User: The target is a DUF4261 domain-containing protein from Sphingorhabdus, possibly just one domain of it, and the binder is a nanobody.

Target sequence: MEDRMSVISLLSAASFADLREMWRSVDFDRLGITFDDGSNPASVSGSLLFSGVAFSYALQSCPPPAATHHIFCNADLSDIQSAVHIDLGPAVASGRIVPAIVKALLELGDVLGRNLGIKAVFWSPAAVVSGYDYYAEAVAQYAQGAAFPALLCVGFDMSTIGTVQTTGLAWLCDQELTFTHPPLPMHEAMRYVVRLVHDLATQGAYDRALELPGLHADEVVVVTPSPDQGKVNACLVNGIEAIKSVQ

Starting design: QVQLVESGGGLVQAGGSLRLSCAASGRTDGILNMGWFRQAQGKEREFVATIALFFGKTYYTNSVKGRFTISRDDATNTVYLQMNSLKPEDTAIYYCAANAPKYLVITNKPEDYNYWGQGTQVTVSS

Computed backbone of the complex, before any changes:
Amino acid sequence: MEDRMSVISLLSAASFADLREMWRSVDFDRLGITFDDGSNPASVSGSLLFSGVAFSYALQSCPPPAATHHIFCNADLSDIQSAVHIDLGPAVASGRIVPAIVKALLELGDVLGRNLGIKAVFWSPAAVVSGYDYYAEAVAQYAQGAAFPALLCVGFDMSTIGTVQTTGLAWLCDQELTFTHPPLPMHEAMRYVVRLVHDLATQGAYDRALELPGLHADEVVVVTPSPDQGKVNACLVNGIEAIKSVQ
Amino acid sequence: QVQLVESGGGLVQAGGSLRLSCAASGRTDGILNMGWFRQAQGKEREFVATIALFFGKTYYTNSVKGRFTISRDDATNTVYLQMNSLKPEDTAIYYCAANAPKYLVITNKPEDYNYWGQGTQVTVSS
């Protein structure tokens, strides 16, 4: 058993044995979860069905993951001893770019996590760890029609002045974003970035250069995919230097 | 590079209210969240409240939920803590803190905050 092989890890301070006992006592049928092809709750790994989608699961004794991004995680991660790992099933592995399948994965993490006393959720493609209360709230809001929960699934590197670079977004849409901006507060820059991540995660990669409106009048975001389309640069043109309103 | 200056502390009777202010100056453009911590005599510094600046999300420690409100003035680099229904247990030095991380990190842990104010005393009498 090598390292991580899953998209979501539900991190627990319980021992593996205790987590396994908690797992076996979950009322899966009430939660809309069924097991297929000889899998059952007594098994520490297998396949399950949720919202018409097949997922792989594995319970494992494990140390805390190495995370670069920490989002509202108040739990002491040094206490983590075990996890439930969840991945897309083999039949739907390419579903990572299908928003409805990713939404089901996120909701499965919420449903299982609240029944297992989970402390934090690790999203491996971006190396993001989220506190469980924030995770559950963000997933519930997304289920109710809010924007894609970018902070749960995407890392943000702000080490270069005037630039925000995503990490792990390409897992969702085959394209990584670099946002460049004029001097402005980072919390304002992040509002543009989160909207662009929503567009990418729900509408897919940009396949051509285009212009998008900014968050304020007379602002333009110039979008330029790389030739191989594995990356996209989005540049905010300052309102002073921006394309002038034709009005 | 960032200076945080608290104000608004003082003596108040139980059940009363105070509003703390924290003005940030210097190179503030990297700040992603600001928060308040407190330290009662003989205790470790504890989290009170935080606000993530880019979408206004707030978090509170359980003992202050419903009584304290953290807010921000978008036009100034100032964060406020409105403290209502104060109790003697709220007596502490209140510290403003700011986080300007290289990678997106929004936590309630004091070790993750880059900048700290000098603190302002809040005393709640019976």
């Amino acid at each position: 058993m090598e390292d991580r092989m899953s998209v979501i890890s539900l991190l627990s301070a319980a021992s593996f044995a205790d987590l396994r006992e908690m797992w076996r006592s979950v009322d899966f049928d009430r939660l809309g979860i069924t097991f297929d092809d000889g899998s059952n709750p007594a098994s520490v790994s297998g396949s399950l069905l949720f919202s018409g989608v097949a997922f792989s699961y594995a319970l494992q004794s494990c140390p805390p993951p190495a995370a670069t991004h920490h989002i509202f995680c108040n739990a002491d991660l040094s206490d983590i001893q075990s996890a439930v790992h969840i991945d897309l099933g083999p039949a739907v592995a390419s579903g990572r770019i299908v928003p409805a399948i990713v939404k089901a994965l996120l909701e499965l993490g919420d449903v299982l996590g609240r029944n297992l006393g989970i402390k934090a959720v690790f999203w491996s493609p971006a190396a993001v760890v989220s506190g469980y209360d924030y995770y559950a709230e963000a997933v519930a809001q997304y289920a109710q029609g809010a924007a894609f929960p970018a902070l749960l699934c995407v890392g943000f590197d702000m080490s270069t002045i005037g630039t925000v670079q995503t990490t792990g977004l390409a897992w969702l849409c085959d394209q990584e974003l670099t946002f460049t901006h004029p001097p402005l507060p980072m919390h304002e820059a992040m509002r543009y970035v989160v909207r662009l991540v929503h567009d990418l995660a729900t509408q897919g990669a940009y396949d051509r250069a285009l212009e998008l409106p900014g968050l304020h009048a007379d602002e333009v975001v110039v979008v330029t995919p790389s030739p191989d389309q594995g990356k996209v640069n989005a540049c905010l043109v300052n309102g002073i230097e921006a394309i002038k309103s034709v009005q | 590079q960032v200076q945080l200056v608290e104000s608004g502390g003082g003596l108040v009777q139980a059940g009363g209210s105070l509003r703390l202010s924290c003005a940030a100056s210097g190179r503030t453009d990297g700040i992603l969240n600001m928060g308040w911590f407190r330290q009662a005599q003989g205790k470790e510094r504890e989290f009170v409240a935080t606000i993530a600046l880019f979408f206004g999300k707030t978090y509170y420690t359980n003992s202050v939920k419903g009584r304290f409100t953290i807010s921000r003035d978008d036009a100034t680099n100032t964060v406020y803590l409105q403290m209502n229904s104060l109790k003697p247990e709220d007596t502490a030095i209140y510290y403003c803190a700011a986080n300007a991380p290289k990678y997106l990190v929004i936590t309630n842990k004091p070790e993750d905050y880059n900048y700290w104010g000098q603190g302002t005393q809040v005393t709640v009498s019976s």

How does this design sit on the target?

Reply: All structures and binding effects here are computed, not measured. Numbering is sequential along each chain, not by an antibody scheme.

The binder's CDR3 makes backbone hydrogen bonds with target H70, F72, F156 and M158, while its L104 lies against target I71, L151, F156 and M158. In CDR2, F54 meets target L151, H187 and M190, and K57 forms a salt bridge with target E137. CDR1 and the framework reach target M186 and H187.

User: Take Y103→R + L104→Y + N108→L. Binder Y103 touches target T68, H69 and D157, L104 occupies that hydrophobic patch, and N108 hydrogen-bonds to target N74. Is this candidate predicted to bind better or worse?

Reply: Far worse, by prediction, with no reliable pose to inspect. The three substitutions cannot be separated here, so the starting design remains the template, the best so far.

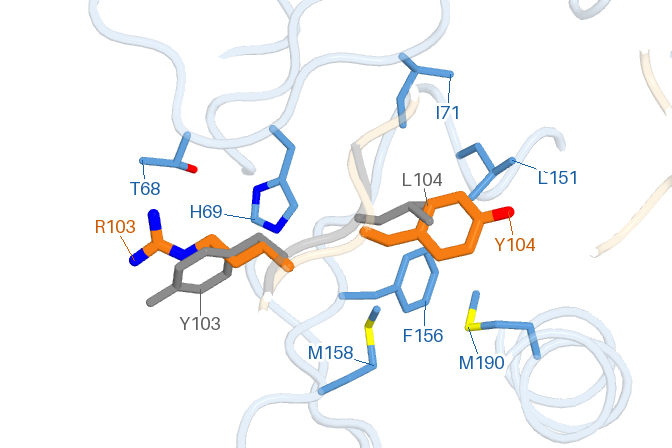
L104→Y and Y103→R near target H69, I71 and F156, with old side chains gray, new ones orange and target residues blue. The close-ups each come from a single predicted structure, whose polar contacts are dashed; the text goes by what most predictions agree on, which may be fewer bonds.

User: How does I31→S + F54→E + K102→A look? Binder I31 grazes target H187, F54 meets target L151, H187 and M190, and K102 contacts target M158 and S159.

Reply: Poor: predicted binding deteriorates sharply, and placement is uncertain. A carboxylate may be unwelcome among F54's largely nonpolar partners, though the other substitutions could contribute.

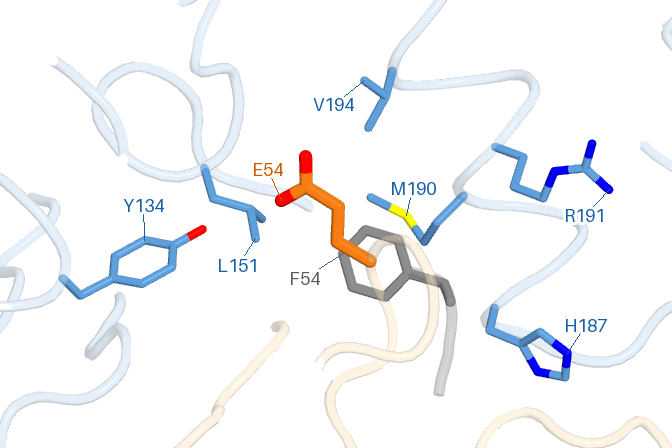
F54→E with target L151, H187 and M190.

User: Binder D29 makes a backbone hydrogen bond with target M186, and F54 and L104 both touch target L151. Which direction does predicted binding move with D29→H + F54→Y + L104→R?

Reply: Steeply downward in the prediction, without a trustworthy pose. Burying arginine's charge in a hydrophobic patch is one plausible cause.

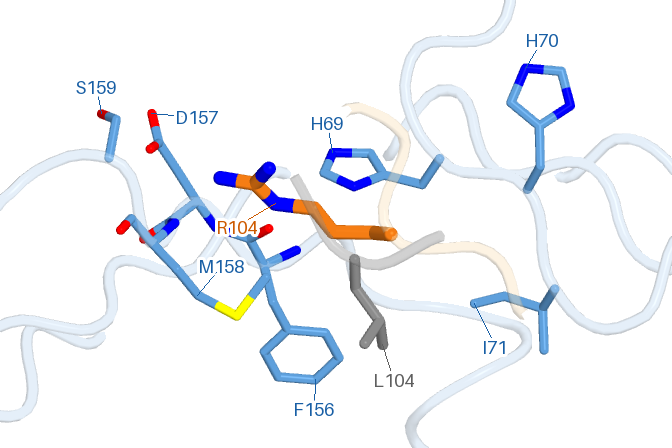
L104→R, laid onto the template's pose, with target I71, F156 and M158.

User: Any benefit from Y103→R alone, replacing the ring against target T68, H69 and D157?

Reply: No predicted benefit, no harm. The arginine keeps only the contact with target H69, which suggests the ring is dispensable. The template stays.

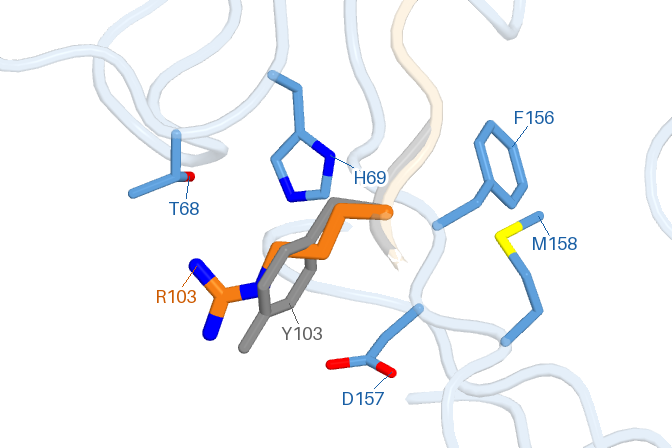
Y103→R with target T68, H69 and D157.

User: Binder L104 lies against target I71, L151, F156 and M158. With L104→Y alone, is the candidate predicted to bind better or worse?

Reply: Far worse, as modelled, with no dependable pose. The larger ring may not fit with the loop as it stands, and this substitution could account for the first candidate's result.

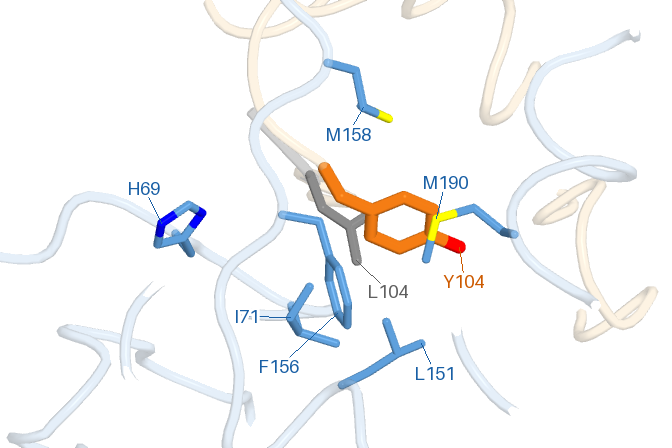
L104→Y with target I71, L151, F156 and M158.

User: How does N108→L look by itself, where the asparagine hydrogen-bonds to target N74?

Reply: Unremarkable, with predicted binding about unchanged. Leucine only brushes target C73 and N74, so the lost hydrogen bond seems to matter little. The template keeps asparagine.

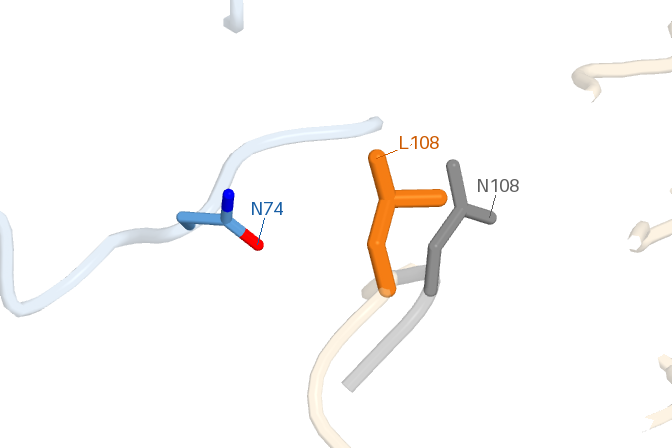
N108→L beside target N74.

User: Which direction does computed binding move with Y103→Q + L104→Y + V105→S? Binder Y103 and L104 sit as before, and V105 rests on target H70.

Reply: Upward in the prediction, making this the new template. Binder Q103 hydrogen-bonds to target D157, and S105 to the backbone of target H70. Y104 keeps leucine's contacts, reaches target M190 and adds a backbone hydrogen bond to target H69. Binder F54 trades target L151 for R191 and V194, and binder D29 gains target P185.

Since L104→Y alone is predicted to be very harmful, its neighbors evidently matter. Smaller, polar side chains there may let the loop seat the ring, though their separate roles are unknown.

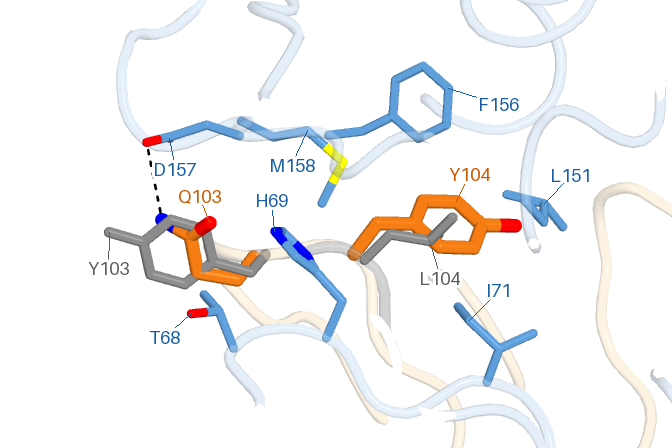
L104→Y and Y103→Q with target H69, I71, F156 and D157.

User: Binder Y59 now lies against target F72 and N74. Any benefit from Y59→E?

Reply: Yes, a predicted benefit, and it joins the template. Glutamate hydrogen-bonds to target N74, while binder F55 gains contact with target F72. A hydrogen-bond acceptor may suit that amide better than a bulky ring does.

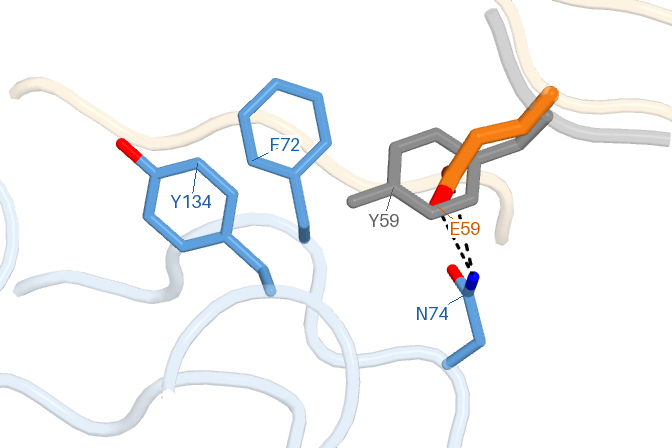
Y59→E with target F72, N74 and Y134.

User: Is the L32→V + Q103→K + N108→L candidate expected to bind better or worse? Binder L32 touches target M158 and M186, Q103 hydrogen-bonds to target D157, and N108 to target N74.

Reply: Better than the template, by prediction, so all three carry forward. Binder K103 forms a salt bridge with target D157, V32 only skims the methionines, and L108 rests on target N74. Binder F55 gains target Y134, and E59 now lies against target F72. The salt bridge is a tempting explanation, but it is not isolated, and the earlier neutral result with arginine suggests positive charge alone is insufficient.

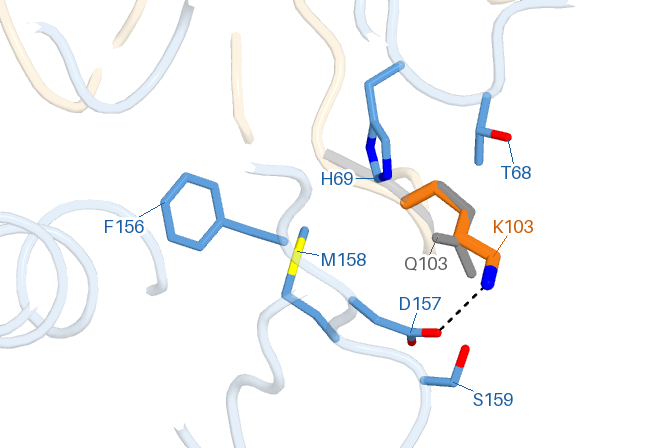
Q103→K with target T68, H69 and D157.

User: How does D29→L + E59→Y + Y104→W look? Binder D29 contacts target P185 and M186, E59 touches target F72, and Y104 fills the patch from target I71 to M190.

Reply: Poor; predicted binding falls a long way. Binder L29 adds target P183 and L184, and Y59 touches target F72 and N74. W104 reaches target M186 but loses I71, and binder K103 no longer packs against target D157. Tryptophan may be too bulky, and restoring Y59 undoes an earlier predicted gain.

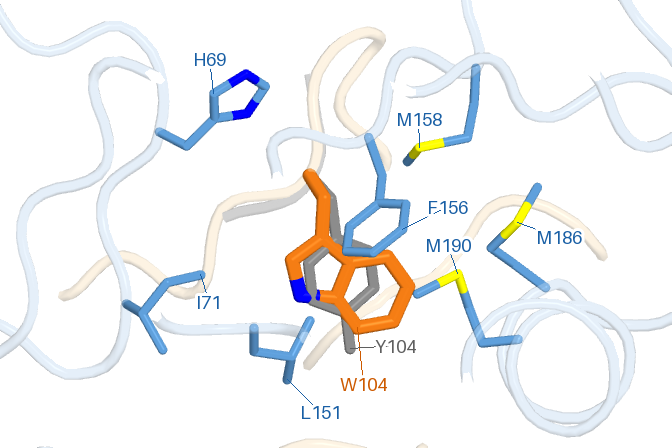
Y104→W with target I71, L151, M186 and M190.

User: Which direction does modelled binding move with V32→I + F54→R + Y104→D? Binder V32 skims target M158 and M186, F54 lies on target H187, M190, R191 and V194, and Y104 is in its patch.

Reply: Sharply downward, as computed, with no convincing pose. Both rings give way to charges on largely hydrophobic surfaces, and arginine could also be repelled by target R191. Either might be responsible.

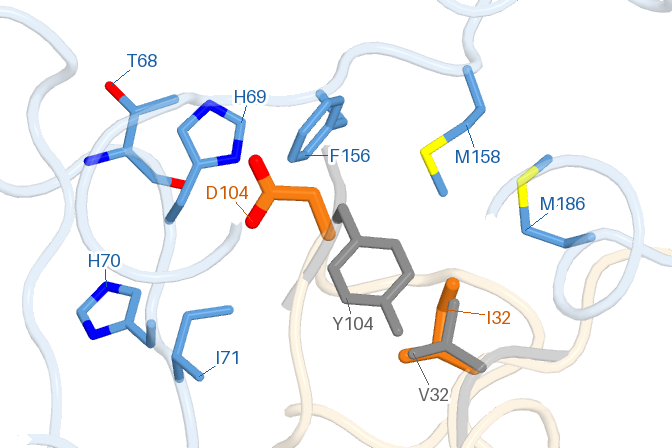
Y104→D and V32→I, laid onto the template's pose, with target I71, F156, M158 and M186.

User: Any benefit from T50→S + F55→Y + Y104→F? Binder T50 grazes target F72, F55 touches target F72, Y134 and L151, and Y104 shares L151.

Reply: None; it is a predicted liability. Binder S50 makes no lasting contact, and Y55 hydrogen-bonds to target Y134 but leaves F72. F104 retains all of tyrosine's contacts. Thinner coverage of target F72 may be the cost, though the missing hydroxyl at 104 could also matter.

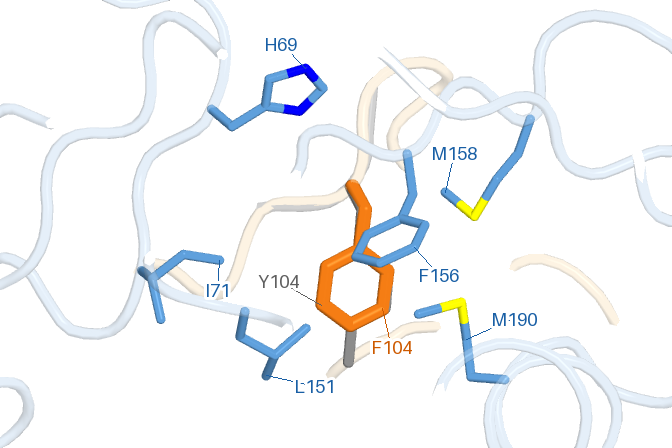
Y104→F with target I71, L151, F156 and M158.

User: Is the S105→N + I106→N + L108→Y candidate predicted to bind better or worse? Binder S105 hydrogen-bonds to target H70, I106 pairs its backbone with target H70 and F72, and L108 touches target N74.

Reply: Worse than the template, by prediction. Binder N106 keeps the backbone pairing, and Y108 adds target C73 and a hydrogen bond to target F72's backbone. However, N105 loses serine's hydrogen bond, and binder K103 loses its packing against target D157. Those losses, or a polar amide against target F72's ring, may outweigh the additions.

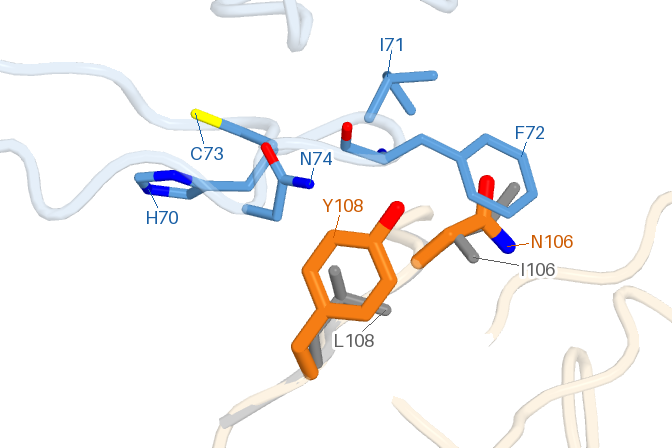
I106→N and L108→Y with target H70, F72, C73 and N74.

User: How does L53→F + P101→L + Y104→Q look? Binder L53 rests on target H187, P101 just reaches target M158, and Y104 covers the hydrophobic patch.

Reply: Poor, with a large predicted drop and no credible pose. Glutamine may be too polar for the patch, and removing proline could loosen CDR3.

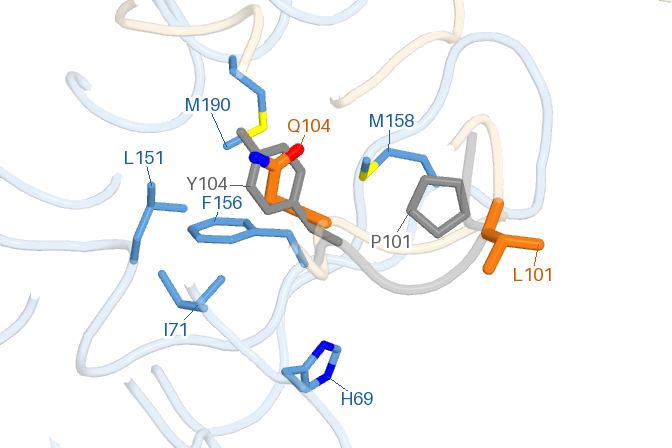
Y104→Q and P101→L with target I71, F156 and M158.

User: Which direction does predicted binding move with D29→I + K57→F + Y104→M? Binder D29 and Y104 sit as before, and K57 touches target F72 and Y134 while pairing with E137.

Reply: Downward in the prediction. Binder I29 adds target P183 and L184, but F57 cannot form the salt bridge with target E137. M104 loses target I71, and binder K103 loses target T68. The missing charge pair and a less complete fit at 104 are both plausible causes.

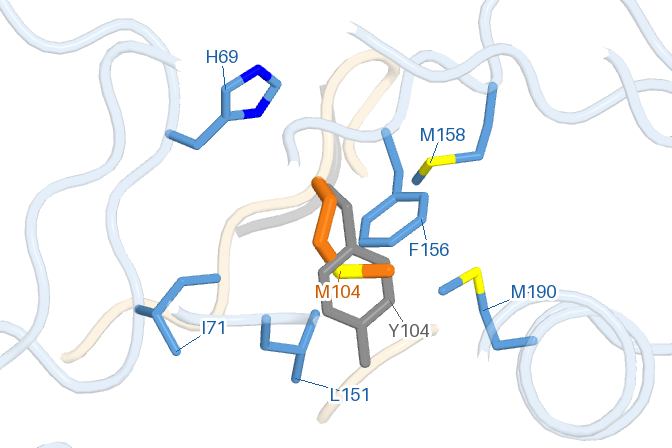
Y104→M with target I71, L151, F156 and M158.

User: Any benefit from E59→R, where the glutamate lies against target F72?

Reply: None. It is a severe predicted liability, leaving no reliable pose. The contacts don't explain it, though a long, positive side chain near binder K57 might disturb CDR2.

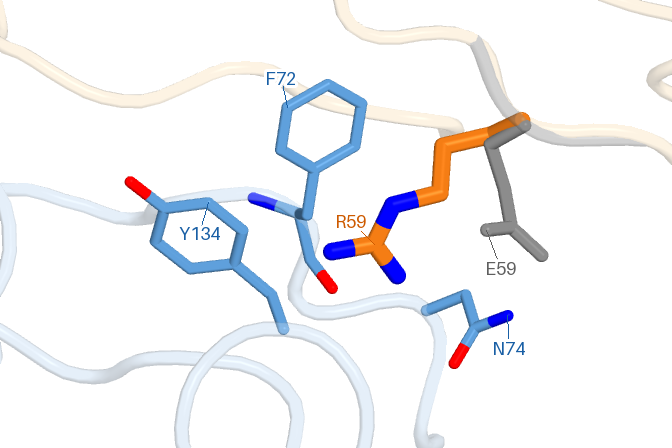
E59→R, laid onto the template's pose, with target F72, N74 and Y134.

User: Which design comes out best overall?

Reply: The one carrying L32→V + Y59→E + Y103→K + L104→Y + V105→S + N108→L. Its modelled interface is confident, and it is predicted to bind far better than the start.

Final design: QVQLVESGGGLVQAGGSLRLSCAASGRTDGIVNMGWFRQAQGKEREFVATIALFFGKTEYTNSVKGRFTISRDDATNTVYLQMNSLKPEDTAIYYCAANAPKKYSITLKPEDYNYWGQGTQVTVSS

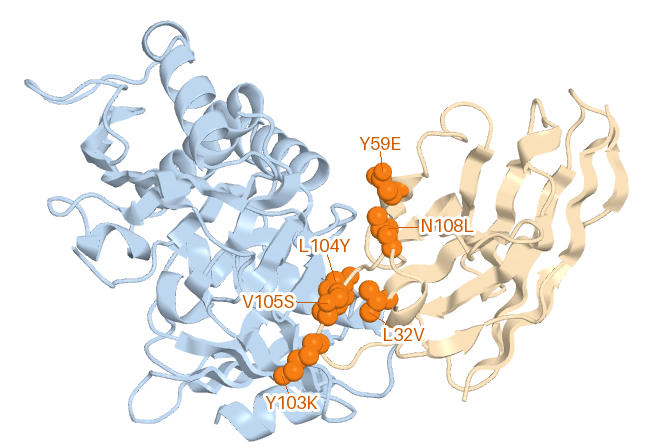
The whole final complex, with the target pale blue, the binder pale orange and side chains that differ from the start as orange spheres.

User: What does this target want from a binder?

Reply: The predictions favor a CDR3 whose backbone pairs with target H70, F72, F156 and M158. Binder position 104 fills the central hydrophobic patch, best with tyrosine, but only alongside suitable neighbors: lysine or glutamine at 103, facing target D157, and serine at 105, bonding to target H70.

In CDR2, they favor phenylalanines at 54 and 55 for the nonpolar surfaces, lysine at 57 for target E137, and glutamate at 59. Binder position 108 tolerates asparagine or leucine.

They argue against arginine at 59 and against L104→Y on its own. Charges at 54 or 104, and tryptophan or glutamine at 104, also look best avoided, although that evidence comes only from combined substitutions.